Design review of a minibinder against a universal stress protein

A helical valine, lying between a neighboring leucine and the edge of a beta sheet, marked the center of this site on a universal stress protein from Actinomycetes. A 66-residue minibinder was modelled against it and altered round by round. All structures and binding effects described here were predicted by computer, and none was measured in a laboratory.

Target sequence: MTVAVAYAGGPSSRAAVRLAVEEARRRRMTLVVIHTTPEQDYEAPRYAGPETLEELEAYLRGTGVNFVIRRPVAPDVAEGVLDEAQRVRACVLVVGLRRRSAVGKVLLGSIAQKIVLDAPIPVLAVPPALVEG

Starting binder: MSYLVIISYRVYPKDSGGYDVFYFNEKEKSKKDAKKLLLKIIKKLIEYADKNGYDYIIEFSIKEVD

Here is the predicted structure of the unmutated complex.
């Protein structure tokens, strides 16, 4: 059994990763970070690049939890997240909500909404960190 | 046969130093109706916290029950 977190990269995922670390520690489980991309080669700056994933790995090493970073490729990102969560036998899936802009509303984006509708396990949804995270 | 919608909402008011917990559970006759109810509640909880500037965690699931 594992704790899974859907990681989209950048500051919007930080709150979700931090909660997932605490959940994995409380449950004495391995943390699985799931970073699904729609294509094999990462092209968009807002996806975690090697430098961003390197920063994530450094953070996770500092937490002391056992962790795995999975990077499945799937054209439907939400389906890829859910499939990977099942494959790693996650008992809970942590997701971060998005803010439309720096001061905009927190919204259920299309990926998060599909996870809400289709997740076969409990989901923990958290807002993005405001400015300080 | 029915579906239980379960939502635990933990919210952190800025001035309290603590948090409040709201627990909801409701039965629906179909999975489609359970999903509709879940989305409706989650959107309201997000809106509530956003209006007040509260931080929060929403835990939710749908369970098939007798």
């Amino acid at each position: 059994m594992t704790v899974a977190v859907a990681y989209a990269g950048g500051p919007s995922s930080r709150a979700a990763v931090r909660l997932a670390v605490e959940e994995a520690r409380r449950r004495r489980m391995t943390l699985v970070v799931i970073h699904t991309t729609p294509e094999q080669d990462y092209e968009a700056p807002r996806y975690a690049g090697p430098e961003t994933l390197e920063e994530l790995e450094a953070y996770l090493r500092g937490t002391g939890v056992n962790f795995v970073i999975r990077r499945p490729v799937a054209p439907d990102v939400a389906e890829g997240v859910l499939d990977e969560a099942q494959r790693v036998r996650a008992c809970v899936l942590v997701v971060g909500l998005r803010r439309r802009s720096a001061v905009g509303k927190v919204l259920l984006g299309s990926i998060a909404q599909k996870i809400v509708l289709d997740a076969p396990i409990p989901v923990l949804a958290v807002p993005p960190a405001l400015v300080e995270g | 046969m029915s579906y239980l919608v379960i939502i635990s909402y933990r919210v952190y008011p800025k001035d309290s130093g603590g948090y409040d917990v709201f627990y909801f559970n409701e039965k629906e006759k179909s999975k489609k109706d359970a999903k509709k109810l879940l989305l409706k509640i989650i959107k309201k909880l997000i809106e509530y916290a956003d209006k007040n500037g509260y931080d929060y965690i929403i835990e939710f699931s749908i369970k098939e029950v007798d």

The binder's first helix lay across that valine, target V116, and the nearby L117, then reached toward loop residues L97, V106 and L108. Its third strand paired with the target's sheet through backbone hydrogen bonds to V123 and A125. Each swap was made in the binder, on the best design so far, called the current lead. At first this was the starting design.

Round 1 combined D to G at position 50 with F to Y at position 60. D50 had formed a salt bridge with target R99, and F60 had rested on target V116 and V123. The variant was a poorer predicted binder. It had no reliable pose, and this round alone could not apportion the loss.

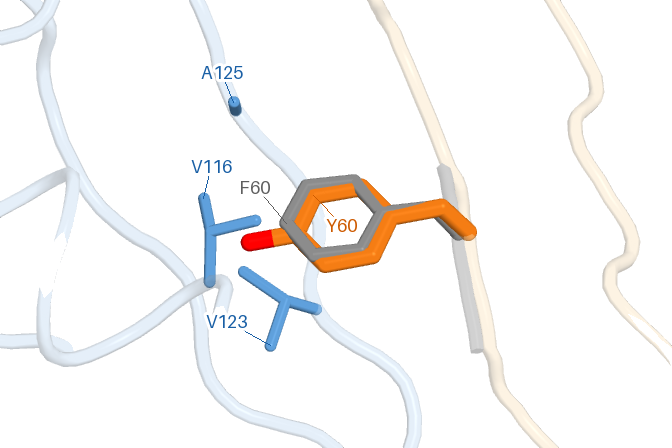
F to Y at position 60, overlaid on the earlier pose, with the old side chain gray, the new one orange and target V116, V123 and A125 blue. Here and below, any dashes link polar atoms that lie close in one sampled model; only those that persist from model to model count as bonds in the text.

Round 2 swapped Y to M at position 56, where the strand's tyrosine had lain against target L97 and P127. Predicted affinity was lower. The binder could not be placed with confidence; perhaps a flexible chain was a poor substitute for a flat ring against proline.

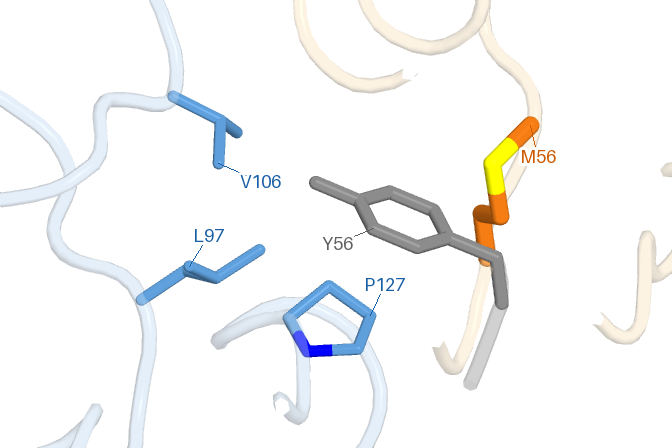
Y to M at position 56, with target L97, V106 and P127.

Round 3 tried Y to F at position 56, removing only the hydroxyl from that ring beside target L97 and P127. The predicted effect was neutral, and the swap was not kept. F56 held both contacts, and binder D50 gained one with target V106. The hydroxyl appeared dispensable.

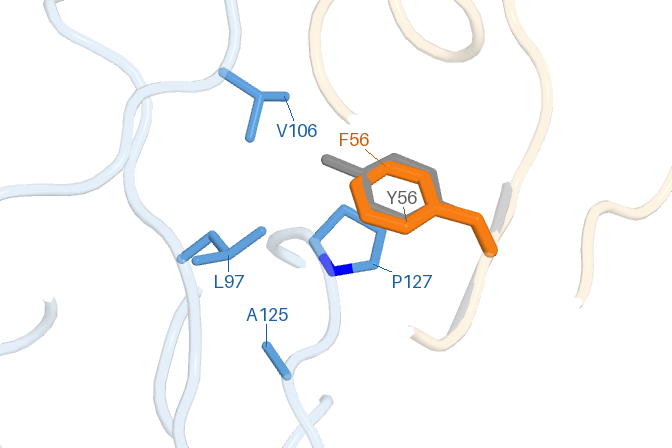
Y to F at position 56, with target L97, V106, A125 and P127.

Round 4 tested F to Y at position 60 alone, adding a hydroxyl to the ring that met target V116 and V123. The predicted effect was negative. No dependable pose emerged, possibly because a longer, more polar side chain fitted badly between the valines.

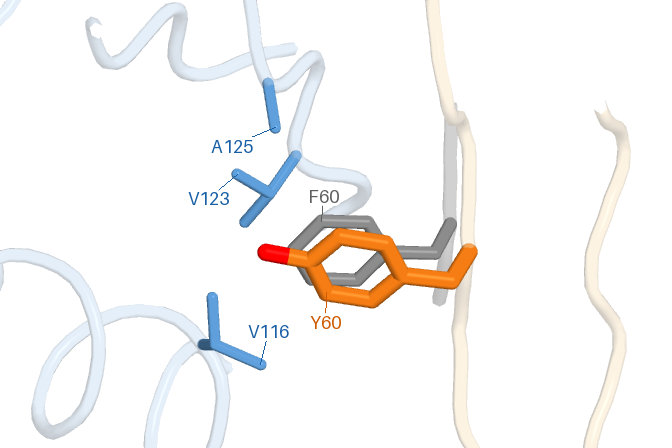
F to Y at position 60, with target V116, V123 and A125.

In round 5 the swap was K to P at position 35. The lysine had touched target L117, hydrogen-bonded to its backbone and formed a salt bridge with D118. The result was a poorer predicted binder, with an uncertain placement. Proline could supply neither polar interaction and may also have distorted the helix.

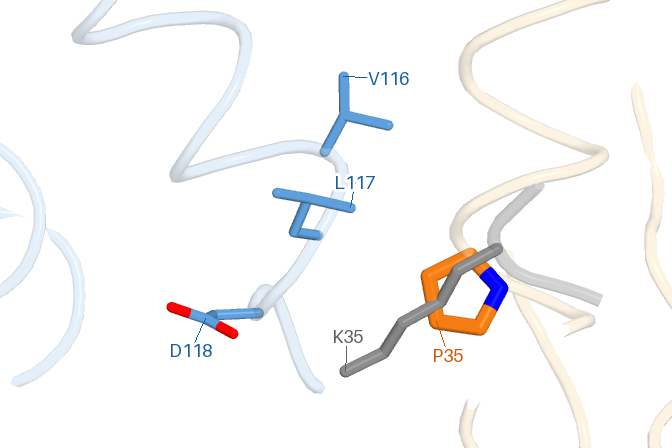
K to P at position 35, with target V116, L117 and D118.

Round 6 changed L to W at position 39, a helix residue in contact with target Q113 and L117. Predicted affinity fell. The model settled on no clear arrangement, and the large indole may have crowded the facing helices.

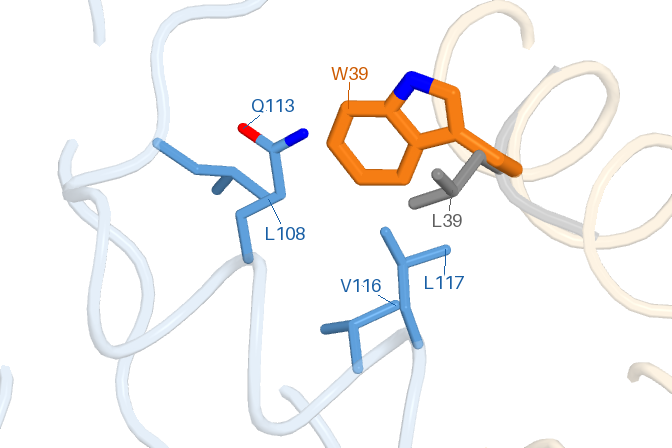
L to W at position 39, with target L108, Q113, V116 and L117.

Round 7 paired L to I at position 38 with K to F at position 43. The old residues had touched target V116 and L108, respectively. Together the swaps had a negative predicted effect. There was no trustworthy pose to explain it, and neither swap was tested alone.

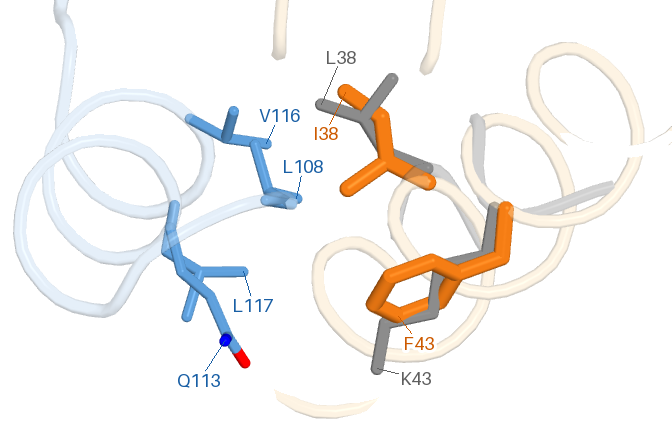
L to I at position 38 and K to F at position 43, with target L108, Q113, V116 and L117.

Round 8 swapped L to Y at position 45, a helix position without a consistent target contact. Predicted affinity was about the same, so the current lead stayed. Y45 also remained clear of the target, which probably explained the tolerance, although binder D50 picked up target V106.

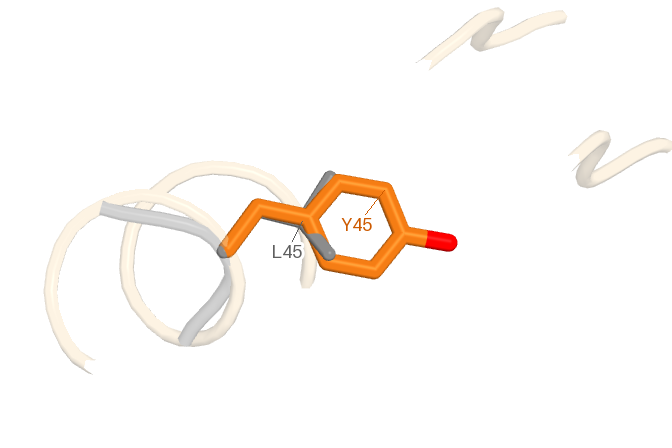
L to Y at position 45, with no target residue near enough to draw.

Round 9 took Y to R at position 56, replacing the ring on target L97 and P127. This made a poorer predicted binder. Its pose was unresolved, and a charged, flexible side chain plausibly suited that nonpolar patch less well.

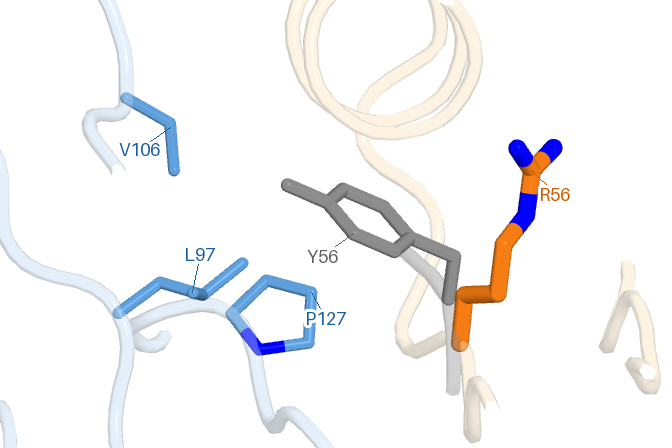
Y to R at position 56, with target L97, V106 and P127.

Round 10 joined Y to M at position 56 with I to L at position 58. Y56 had covered target L97 and P127, while the backbone of I58 had bonded to target A125. Predicted affinity was lower, and no convincing complex formed. Since methionine alone had already been unfavorable, little could be learned about the leucine.

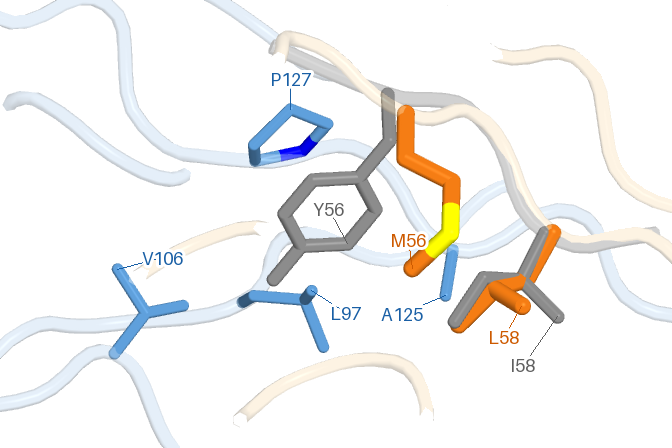
Y to M at position 56 and I to L at position 58, with target L97, V106, A125 and P127.

Round 11 changed I to T at position 57, which had leaned on target L19 and V126. The predicted effect was negative, leaving the binder's placement in doubt. Threonine kept the branching that strands favor, so the loss of hydrophobic surface was the likelier cause.

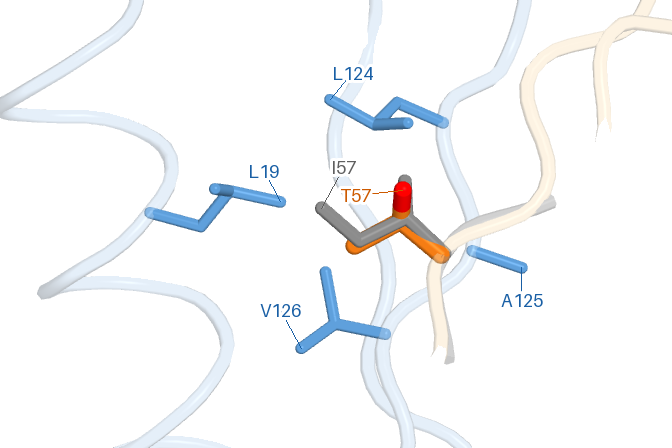
I to T at position 57, with target L19, L124, A125 and V126.

Round 12 swapped I to K at position 42, where the helix had pressed on target V116. Predicted affinity was essentially unchanged, and the swap was dropped. K42 made no lasting target contact and the binder took a different pose, so this was no evidence that the original interface tolerated a charge there.

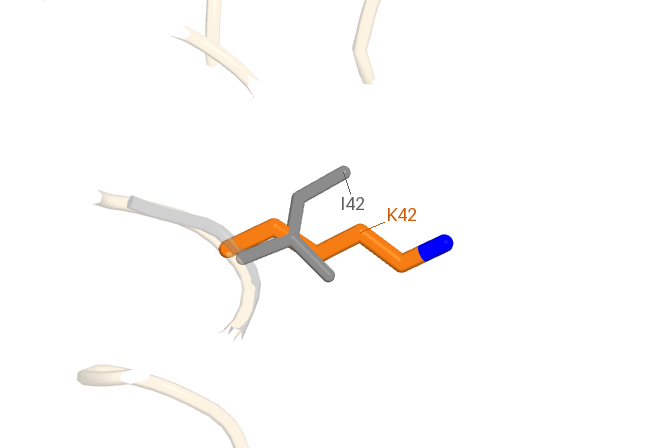
I to K at position 42, with the old binder overlaid on the new pose and no target residue near enough to draw.

Round 13 tried F to I at position 60, whose ring had touched target V116 and V123 and whose backbone had bonded to V123. The variant was a far better predicted binder and became the current lead. I60 kept the backbone bond and the V116 contact but no longer packed against V123, and binder L38 and I42 came away from V116. Added contacts therefore did not explain the gain. A compact, strand-favoring side chain may simply have fitted better than either aromatic ring.

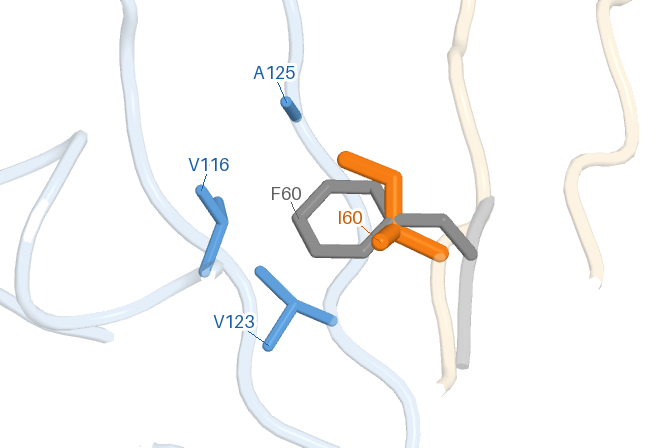
F to I at position 60, with target V116, V123 and A125.

Round 14 combined Y to K at position 56 with I to T at position 58, altering the ring on target L97 and P127 and the residue paired with target A125. Predicted affinity was far lower. No reliable pose remained. Making the strand more polar probably cost hydrophobic packing, though the swaps could not be judged separately.

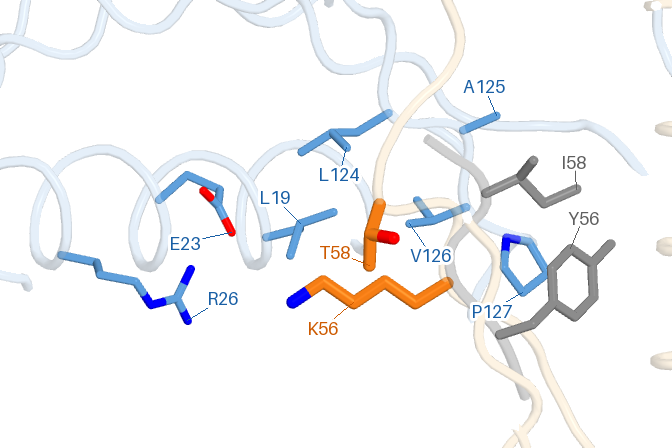
Y to K at position 56 and I to T at position 58, overlaid on the earlier pose, with target L19, E23, R26, L124, A125, V126 and P127.

Round 15 brought D to N at position 50 and S to M at position 61. In the current lead, D50 had bridged to target R99 and touched V106, while S61 had met target P122. The predicted effect was positive, and both swaps were carried forward. N50 gave up the salt bridge, lay against target K105 and V106, and hydrogen-bonded to the V106 backbone. M61 stayed on P122, binder I42 regained target V116, and binder I46 reached target L108. Asparagine's amide can donate a hydrogen bond where aspartate cannot, and methionine offers more nonpolar surface, so either or both could have helped.

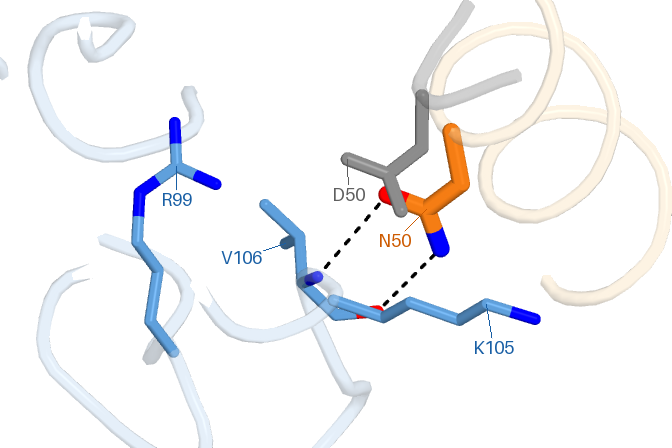
D to N at position 50, with target R99, K105 and V106.

Round 16 swapped S to T at position 30, in a loop with no regular target contact. There was no appreciable change in predicted affinity, and serine was retained. The threonine likewise left the target alone, consistent with a mild change outside the interface.

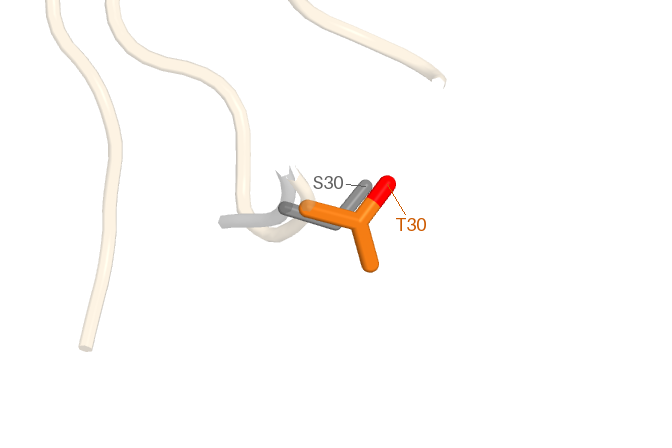
S to T at position 30, with no target residue near enough to draw.

Round 17 applied Y to M at position 56 to the current lead, in which the tyrosine still sat on target L97 and P127. It gave a poorer predicted binder. M56 only grazed target A125 and P127. Binder I57 traded target L124 and V126 for L130, binder E59 gained target P122, and binder L39 lost target L117. The ring seemed to help seat the wider interface.

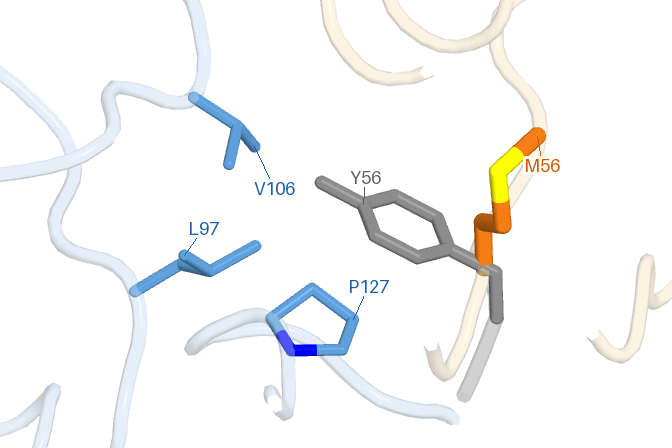
Y to M at position 56, with target L97, V106 and P127.

Round 18 changed I to Q at position 41, a helix residue that had not consistently touched the target. Predicted affinity dropped. Q41 did not engage the target either, so the contacts offered no explanation; the isoleucine may have supported the binder's own fold.

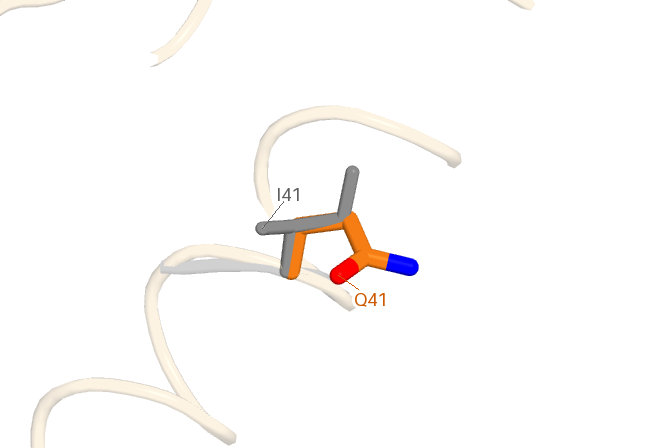
I to Q at position 41, with no target residue near enough to draw.

Round 19 swapped Y to P at position 23, in the binder's second strand, where the tyrosine had no stable target contact. Predicted affinity was higher, and the variant became the current lead. Proline formed no such contact either. An effect on the binder's own shape was possible, but the interface did not reveal a cause.

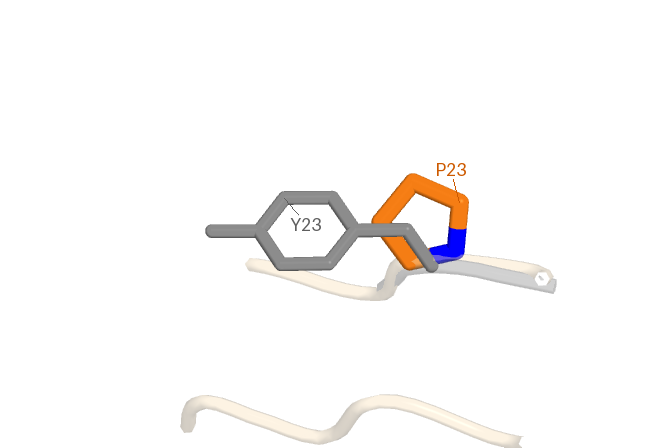
Y to P at position 23, with no target residue near enough to draw.

The best design overall carried P23, N50, I60 and M61. It was a far better predicted binder than the starting design, and its interface was modelled with confidence.

Final binder: MSYLVIISYRVYPKDSGGYDVFPFNEKEKSKKDAKKLLLKIIKKLIEYANKNGYDYIIEIMIKEVD

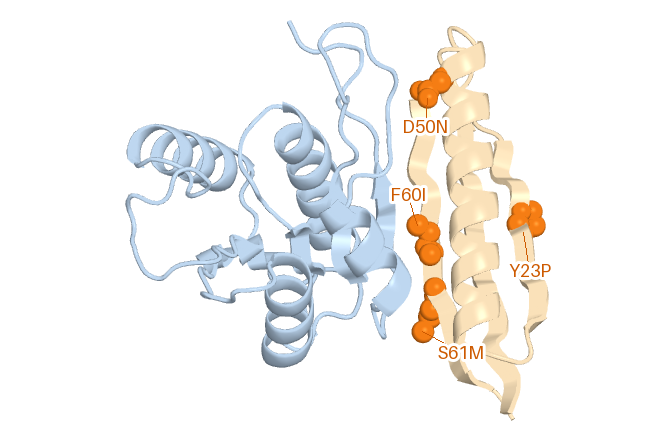
The whole final complex, with the target pale blue, the binder pale orange and the side chains that differ from the start as orange spheres.

The predictions favored a binder that extended the target's sheet and covered the adjoining hydrophobic surface with a helix. On the strand, binder positions 58 and 60 supplied backbone bonds to target A125 and V123. Position 60 did best with a compact isoleucine against target V116, position 56 with an aromatic ring, Y or F, against target L97 and P127, and position 57 with a hydrophobic side chain against target L19, L124 and V126.

On the helix, the favored design kept binder K35 for its salt bridge to target D118, and aliphatic residues at 38, 39, 42 and 46 along target L117, V116, L97 and V106. An amide at 50, bonded to the target's loop backbone, was favored together with methionine at 61 on target P122. Away from the interface, the predictions preferred proline to tyrosine at 23 and isoleucine to glutamine at 41. They argued against proline at 35, tryptophan at 39, flexible or charged replacements for the ring at 56, polar threonine at 57, and aromatic bulk at 60.